# A nanobody against a BrnT family toxin

A histidine near the N terminus marks this site on a bacterial BrnT family toxin. Its ring can both donate and accept hydrogen bonds, and also offers a flat face to nonpolar neighbors. All structures and binding effects described here come from computation, not experiment.

Target sequence: MIDLHRVEGFEWDPGNARKNEKHGVTQAEAEQIFVNEPLLLLADDKHSHREARFYALGKTNEERLLHISFTFRGNGTRIRIISARPMHRKERSIYEQKTP

Starting nanobody: QVQLVETGGGLVQAGGSLRLSCAASGNIGRIDTNGWYRQAPGKQRELVAAIDYEGGTRYADSVQGRFTISRDNAKNAVYLQMNSLTPEDTAVYFCNALIVIDEAEGIAVLYWGQGTQVTVSS

Computed backbone of the complex, before any changes:
């Protein structure tokens, strides 16, 4: 179950910051999709009890469409972004269909 | 499309009470969680209270014991009873809802209301 209400902030370290750099997405852009509308949330397959993963489809303040893979840390108080990148064509189609 | 509409805001004297309501219209999905947030001028939006589909509740420390969130699943509505209000509670209050639109695929959408102003005068 996705529980965004516990979230107080984001968890960044050199590892996930470097991944975002790789895709040309700033930390600010990645964080923006969680406070902008529309925001589509998908549970990843729950095949491991170590750490549940989720996907978010959303947009930045500048209307850039991002796909974000993320998990929760600190007992749900922080979002750790695993990967942030522009949406692929299929993801844009889902986003537009489900959030018209 | 789902629309969330907040009502019940207004001006109240310190020590007073207000009850906010948030009703979902056009809801064709299952509401999973609801939250109330607030944003004072120049501050970031902060969580006030949340309620999950099993009825579990959580509150910000600053409102614990004074505010109560509740939900009426039949009406697709969520409420915030606010007692013992102080000027520090002055803010625009927003509701949100996480709505499951596809159970099989595990897809949910987060919707926000437009906000309702609460002003607490001393």
């Amino acid at each position: 179950m996705i529980d965004l209400h516990r979230v107080e902030g984001f968890e960044w370290d050199p590892g996930n910051a470097r991944k975002n750099e790789k895709h040309g997405v700033t930390q600010a852009e990645a964080e923006q999709i969680f406070v902008n509308e529309p925001l589509l949330l998908l549970a990843d397959d729950k095949h491991s009890h170590r750490e549940a993963r989720f996907y978010a489809l959303g947009k930045t303040n500048e209307e850039r469409l991002l796909h974000i893979s993320f998990t929760f840390r600190g007992n749900g108080t922080r979002i750790r972004i695993i990967s942030a990148r522009p949406m692929h064509r299929k993801e844009r189609s889902i986003y537009e269909q489900k959030t018209p | 499309q789902v629309q969330l509409v907040e009502t019940g805001g207004g001006l109240v004297q310190a020590g007073g009470s207000l009850r906010l309501s948030c009703a979902a219209s056009g809801n064709i999905g299952r509401i999973d969680t609801n939250g109330w947030y607030r944003q004072a001028p120049g501050k970031q939006r902060e969580l006030v209270a949340a309620i999950d589909y099993e009825g579990g509740t959580r509150y910000a420390d600053s409102v614990q014991g004074r505010f109560t969130i509740s939900r009426d699943n039949a009406k697709n509505a969520v409420y915030l009873q606010m007692n013992s209000l102080t000027p520090e509670d002055t803010a625009v209050y927003f509701c949100n809802a996480l709505i499951v639109i596809d159970e099989a695929e595990g897809i949910a959408v987060l919707y926000w209301g437009q906000g309702t102003q609460v002003t607490v005068s001393s």

Numbering is sequential along each chain, without an antibody scheme. The histidine, target H5, is initially surrounded by binder T33, Y37, L47, A50 and R58, while the binder's CDR3 loop pairs backbone to backbone with the target strand around L39 and L41. Each design is made from, and compared with, the best design so far.

Design 1 combines D32Y and L110I. Binder D32 touches target M1, and L110 lies against target L39 and hydrogen-bonds to its backbone. The modelled interface deteriorates sharply, with no reliable placement of the nanobody. Either the bulky ring or the branch near the paired backbone could be responsible.

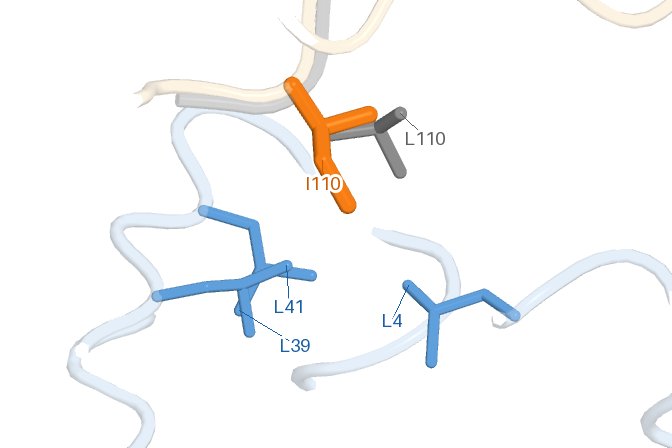
L110I overlaid on the earlier pose near target L4, L39 and L41, with the old side chain gray, the new one orange and target residues blue. In every panel, a dashed line is a polar contact in that particular model; only those that persist from model to model count as bonds in the text.

Design 2 makes T33V and N96L. Binder T33 hydrogen-bonds to target H5, which N96 only grazes. Predicted affinity is lower, and the pose is uncertain. Both mutations put hydrocarbon in place of a polar group, possibly leaving the histidine short of partners.

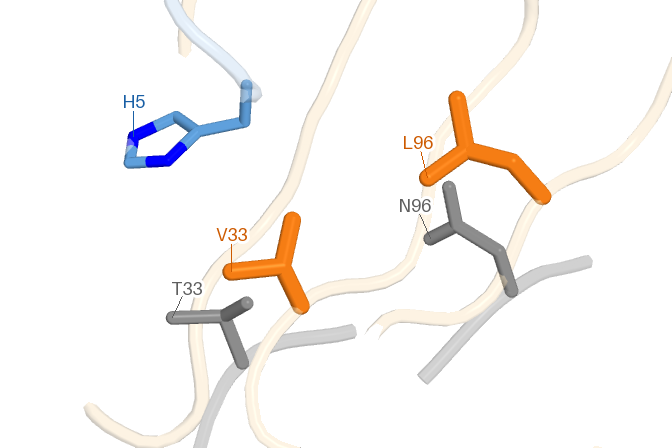
T33V and N96L beside target H5.

Design 3 pairs N34H with I101V. Binder N34 sits at the fringe of target H5, and I101 rests against target K98. The pair is predicted to stabilize the complex, and both are carried forward. These contacts persist and binder V109 gains target L40, but nothing clearly explains the benefit or assigns it to one mutation.

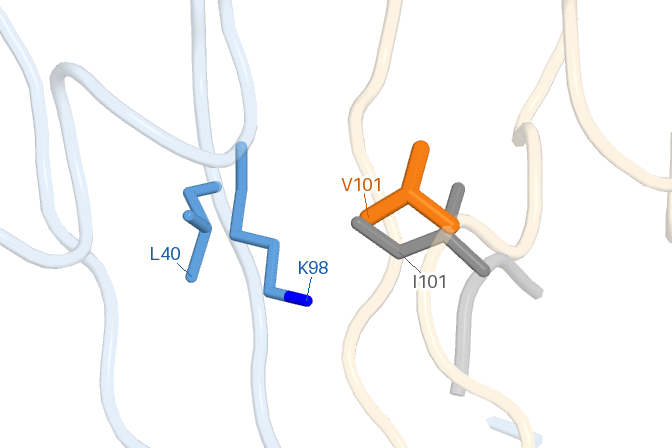
I101V with target L40 and K98.

Design 4 introduces T33A and A108Q. Binder T33 hydrogen-bonds to target H5, and A108 pairs with the backbone of target L41. The modelled interface improves greatly, and both mutations are kept. Q108 retains the pairing, lies against target M1 and I2, and hydrogen-bonds to the I2 backbone. H5 exchanges its bonds to binder T33 and Y37 for bonds to N96 and the G35 backbone. The gain may come from securing the target's N terminus, reseating the histidine, or both.

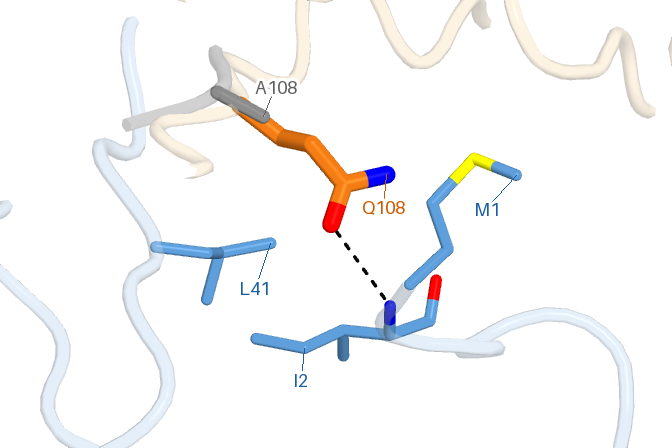
A108Q with target M1, I2 and L41.

Design 5 tests Y111R, replacing a binder ring that rests on target P38. This is predicted to destabilize the complex. Arginine only brushes P38 and its surroundings, and binder V109 loses target P38 and T99. A flexible, charged chain probably covers proline less well than tyrosine does.

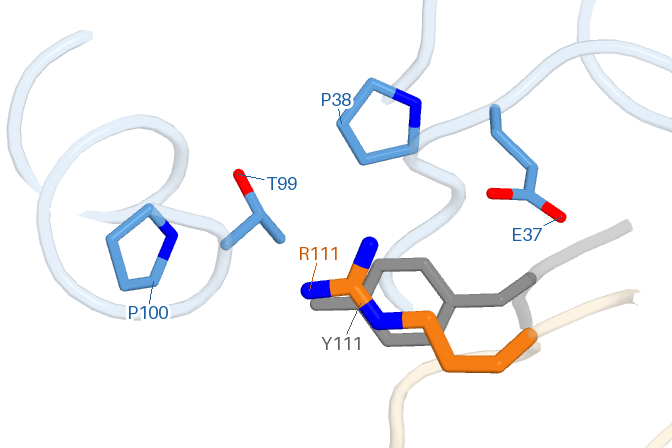
Y111R among target E37, P38, T99 and P100.

Design 6 combines Q108R and Y111L. Binder Q108 holds target M1, I2 and L41, while Y111 covers target P38. Predicted affinity falls. R108 keeps only the backbone pairing with L41, and L111 leaves P38, so either loss could account for the decline.

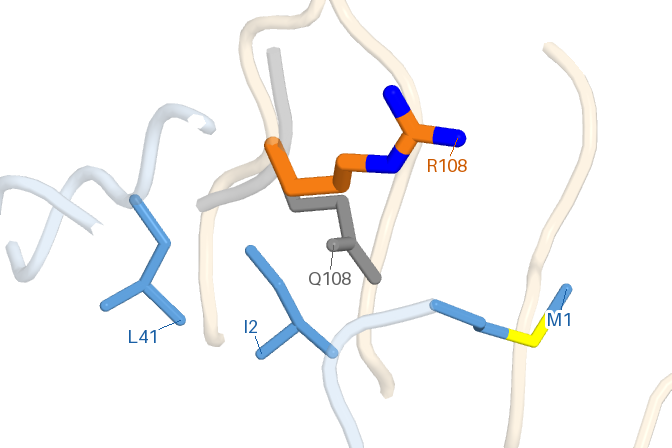
Q108R with target M1, I2 and L41.

Design 7 makes V109L and Y111W. Both original residues touch target P38, and V109 also meets target T99. Predicted affinity is much lower. The larger side chains keep P38 and reach target P100, but binder I107 loses target L40. Added bulk may disturb the fit along the strand, although the contacts do not settle this.

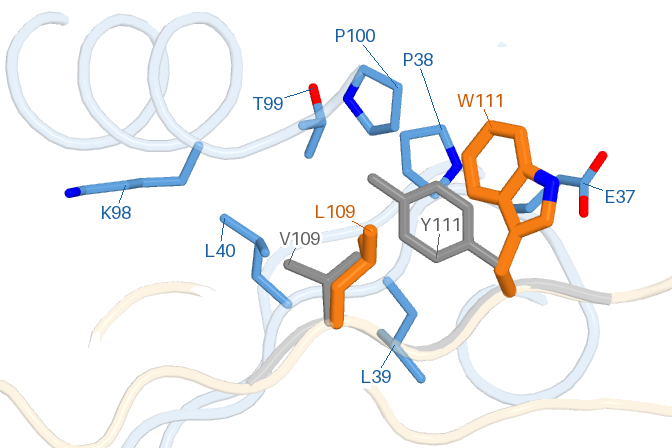
V109L and Y111W near target P38, L40, T99 and P100.

Design 8 brings A50L and L98I to two binder positions that touch target H5. The pair is predicted to destabilize the complex severely, and no dependable pose emerges. Crowding or reshaping of the histidine's pocket is plausible, with neither mutation singled out.

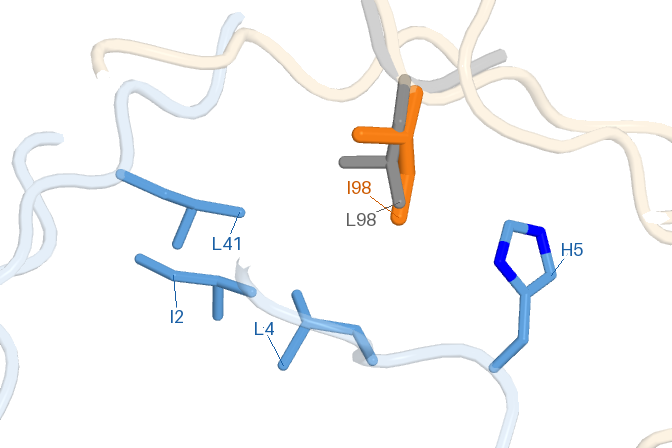
L98I near target I2, L4, H5 and L41.

Design 9 tests A50V alone, again where the binder flanks target H5. Predicted affinity is essentially unchanged, and alanine stays. Valine preserves the contact, suggesting room for a little more bulk but no reward for it.

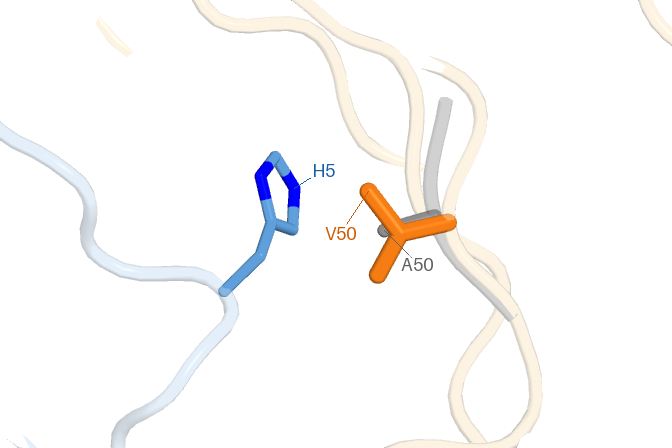
A50V beside target H5.

Design 10, Q108G, removes the binder side chain that reaches target M1 and I2. The modelled interface deteriorates drastically, leaving the pose unresolved. This supports a role for the glutamine, though glycine's flexibility may also loosen the backbone pairing with target L41.

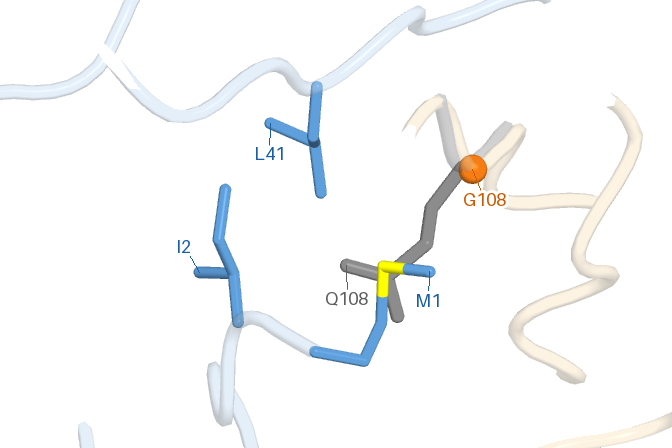
Q108G with target M1, I2 and L41.

Design 11 joins L98G and V109Y. Binder L98 touches target H5, and V109 touches target P38 and T99. Predicted affinity drops steeply, and the nanobody cannot be placed with confidence. A cavity beside the histidine or an oversized ring along the strand could each be the cause.

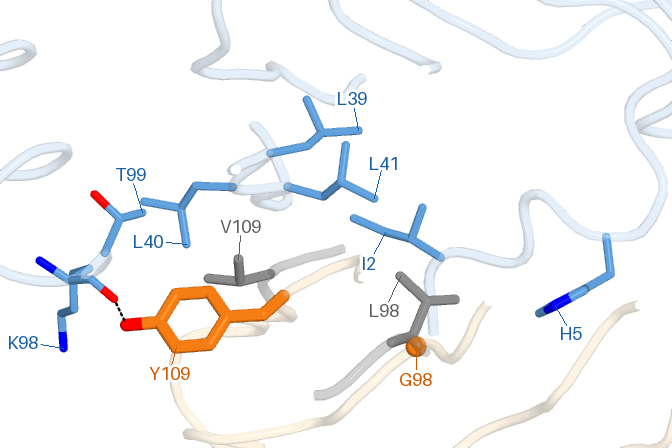
V109Y and L98G near target H5, L40, L41 and T99.

Design 12 makes N96G and L98I. Binder N96 hydrogen-bonds to target H5, and L98 lies against it. Together they are predicted to destabilize the complex strongly. I98 contacts target L4 instead, and H5 loses its bonds to both position 96 and the binder's G35 backbone, suggesting a poorly seated ring.

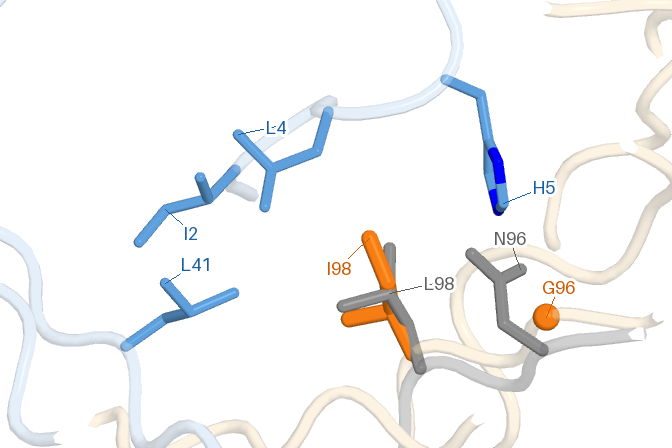
L98I and N96G near target L4 and H5.

Design 13 tests V101Y, where the binder's valine makes only glancing contact with target K98. The modelled interface deteriorates markedly. Tyrosine lies against the lysine, but the salt bridge from binder D102 to K98 disappears, as do V109's contacts with target P38 and T99. The ring seems to displace more useful interactions.

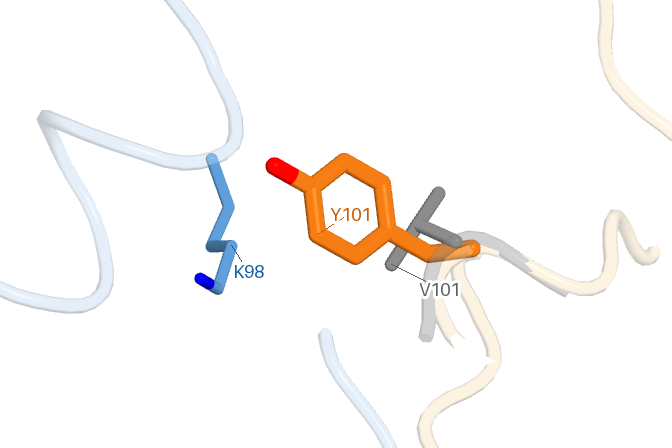
V101Y beside target K98.

Design 14 combines N96S and L98F at the binder's hydrogen bond and nonpolar contact with target H5. Predicted affinity is far lower. Serine keeps the bond and phenylalanine spreads over target D3, L4, H5 and L41, yet binder V109 and Y111 both lose target P38. Broader contact here may come at the expense of fit elsewhere.

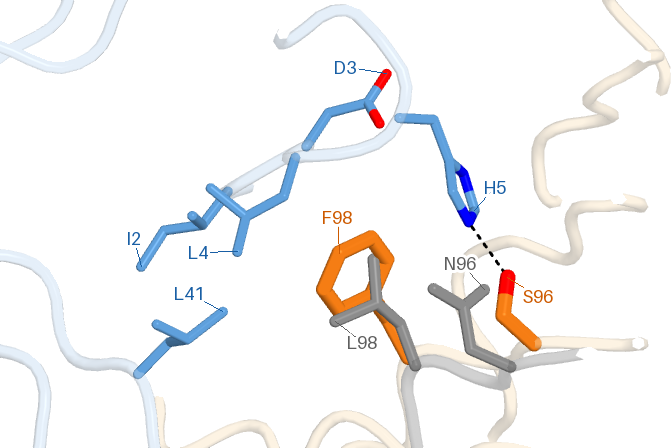
L98F and N96S with target D3, L4, H5 and L41.

Design 15 pairs V109I with L110M. Binder V109 meets target P38 and T99, and L110 runs alongside target L39. The modelled interface deteriorates substantially. The backbone pairing survives and M110 reaches target L4, but I109 trades P38 for target L40, and binder Y111 also loses P38. Uncovering the proline may again be costly.

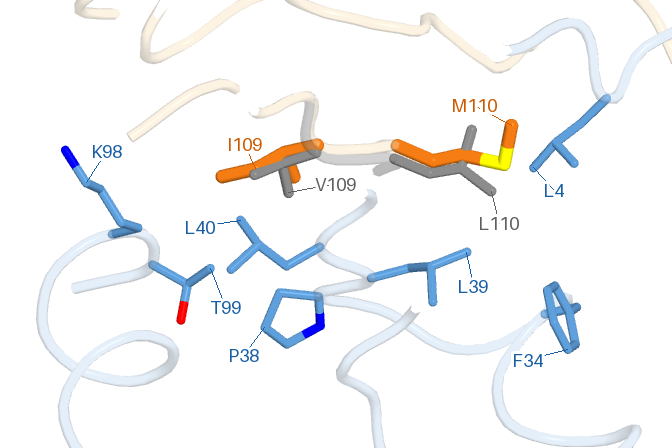
L110M and V109I near target L4, P38, L39, L40 and T99.

Design 16 tests V100I at a binder position with no consistent target contact. The mutation is predicted to stabilize the complex and joins the best design so far. Isoleucine reaches target M1 as binder D32 lets go of it. The extra carbon probably gives methionine a better-matched, nonpolar neighbor.

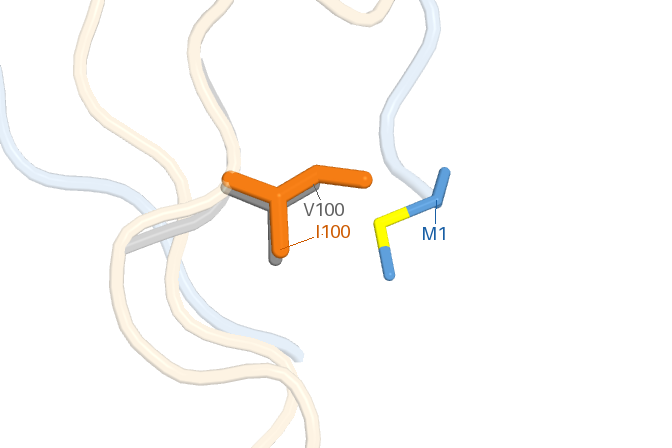
V100I beside target M1.

Design 17 makes E105L, where the binder's glutamate has no lasting contact with the target. Predicted affinity holds about level, and the mutation is not kept. Leucine finds no partner either, which likely explains why the charge matters little.

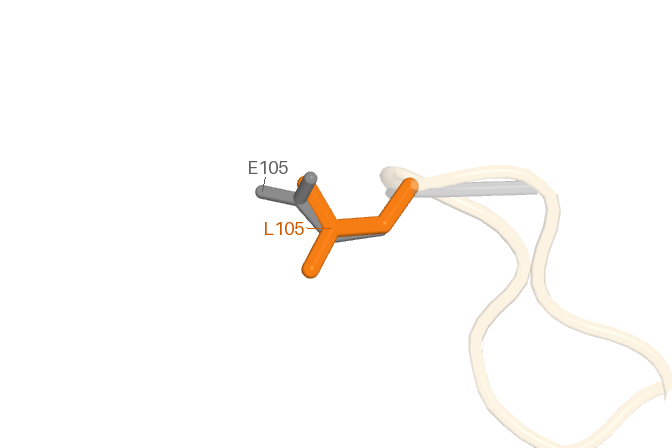
E105L, with no target residue close enough to draw.

Design 18, L98D, replaces the binder leucine lying against target L4 and H5. The predicted destabilization is large. Aspartate merely skims target I2, and H5 loses its bonds to binder N96 and G35 while regaining one to Y37. A carboxylate appears ill suited to this nonpolar wall of the pocket.

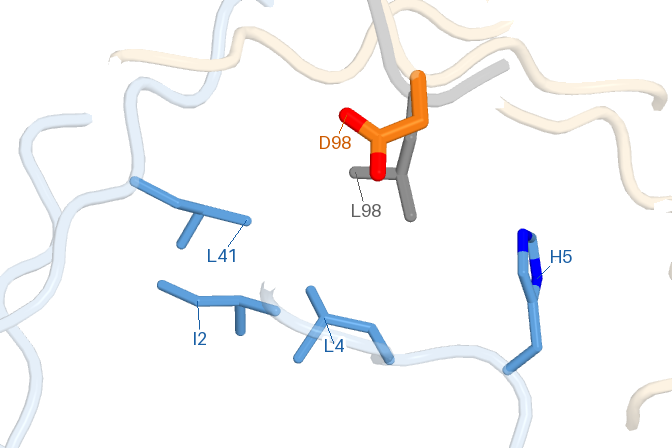
L98D near target I2, L4, H5 and L41.

Design 19 tests G106L, where the binder lightly touches target M1, L41 and L42. The modelled interface is about as good as before, so glycine remains. Leucine settles against M1 while binder V109 loses target L40, changes that may offset each other.

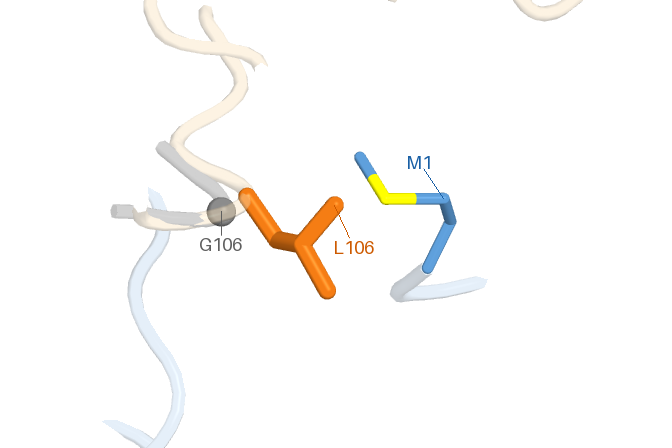
G106L beside target M1.

The best design overall is design 16, which carries T33A, N34H, V100I, I101V and A108Q and has a confidently modelled interface. Its predicted affinity is much higher than that of the starting nanobody.

Final nanobody: QVQLVETGGGLVQAGGSLRLSCAASGNIGRIDAHGWYRQAPGKQRELVAAIDYEGGTRYADSVQGRFTISRDNAKNAVYLQMNSLTPEDTAVYFCNALIIVDEAEGIQVLYWGQGTQVTVSS

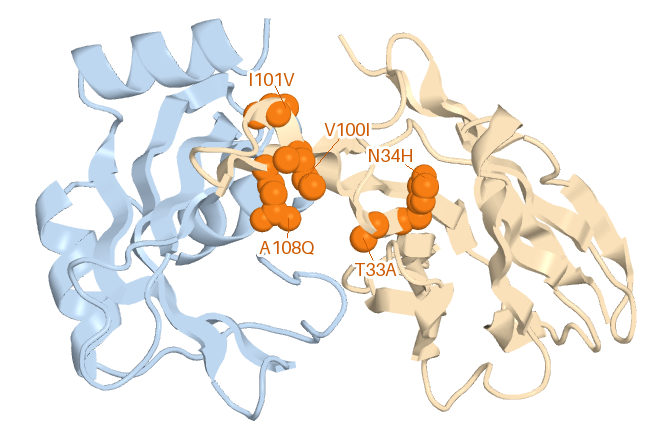
The final complex, with the target pale blue, the binder pale orange and side chains that differ from the start as orange spheres.

The predictions favor a binder that encloses target H5 while pairing with the strand at target L39 and L41. Around the histidine, they favor hydrogen bonds from binder N96 and the G35 backbone, leucine at 98 and a small residue at 50, with Y37 and L47 alongside and R58 forming a salt bridge to target D3. At target M1 and I2, they favor the nonpolar reach of binder I100 and the amide of Q108. Along the strand, binder I107, V109 and L110 supply aliphatic contacts and Y111 covers target P38, while compact V101 leaves D102 free to meet target K98.

The clearest things to avoid are aspartate at binder position 98, glycine at 108, tyrosine at 101 and arginine at 111. Other replacements at 96, 98, 109 and 110 also fare poorly, though only tested in pairs, and leucine at 105 or 106 brings no predicted gain. An added contact appears worthwhile only when it leaves the histidine pocket and the strand contacts intact.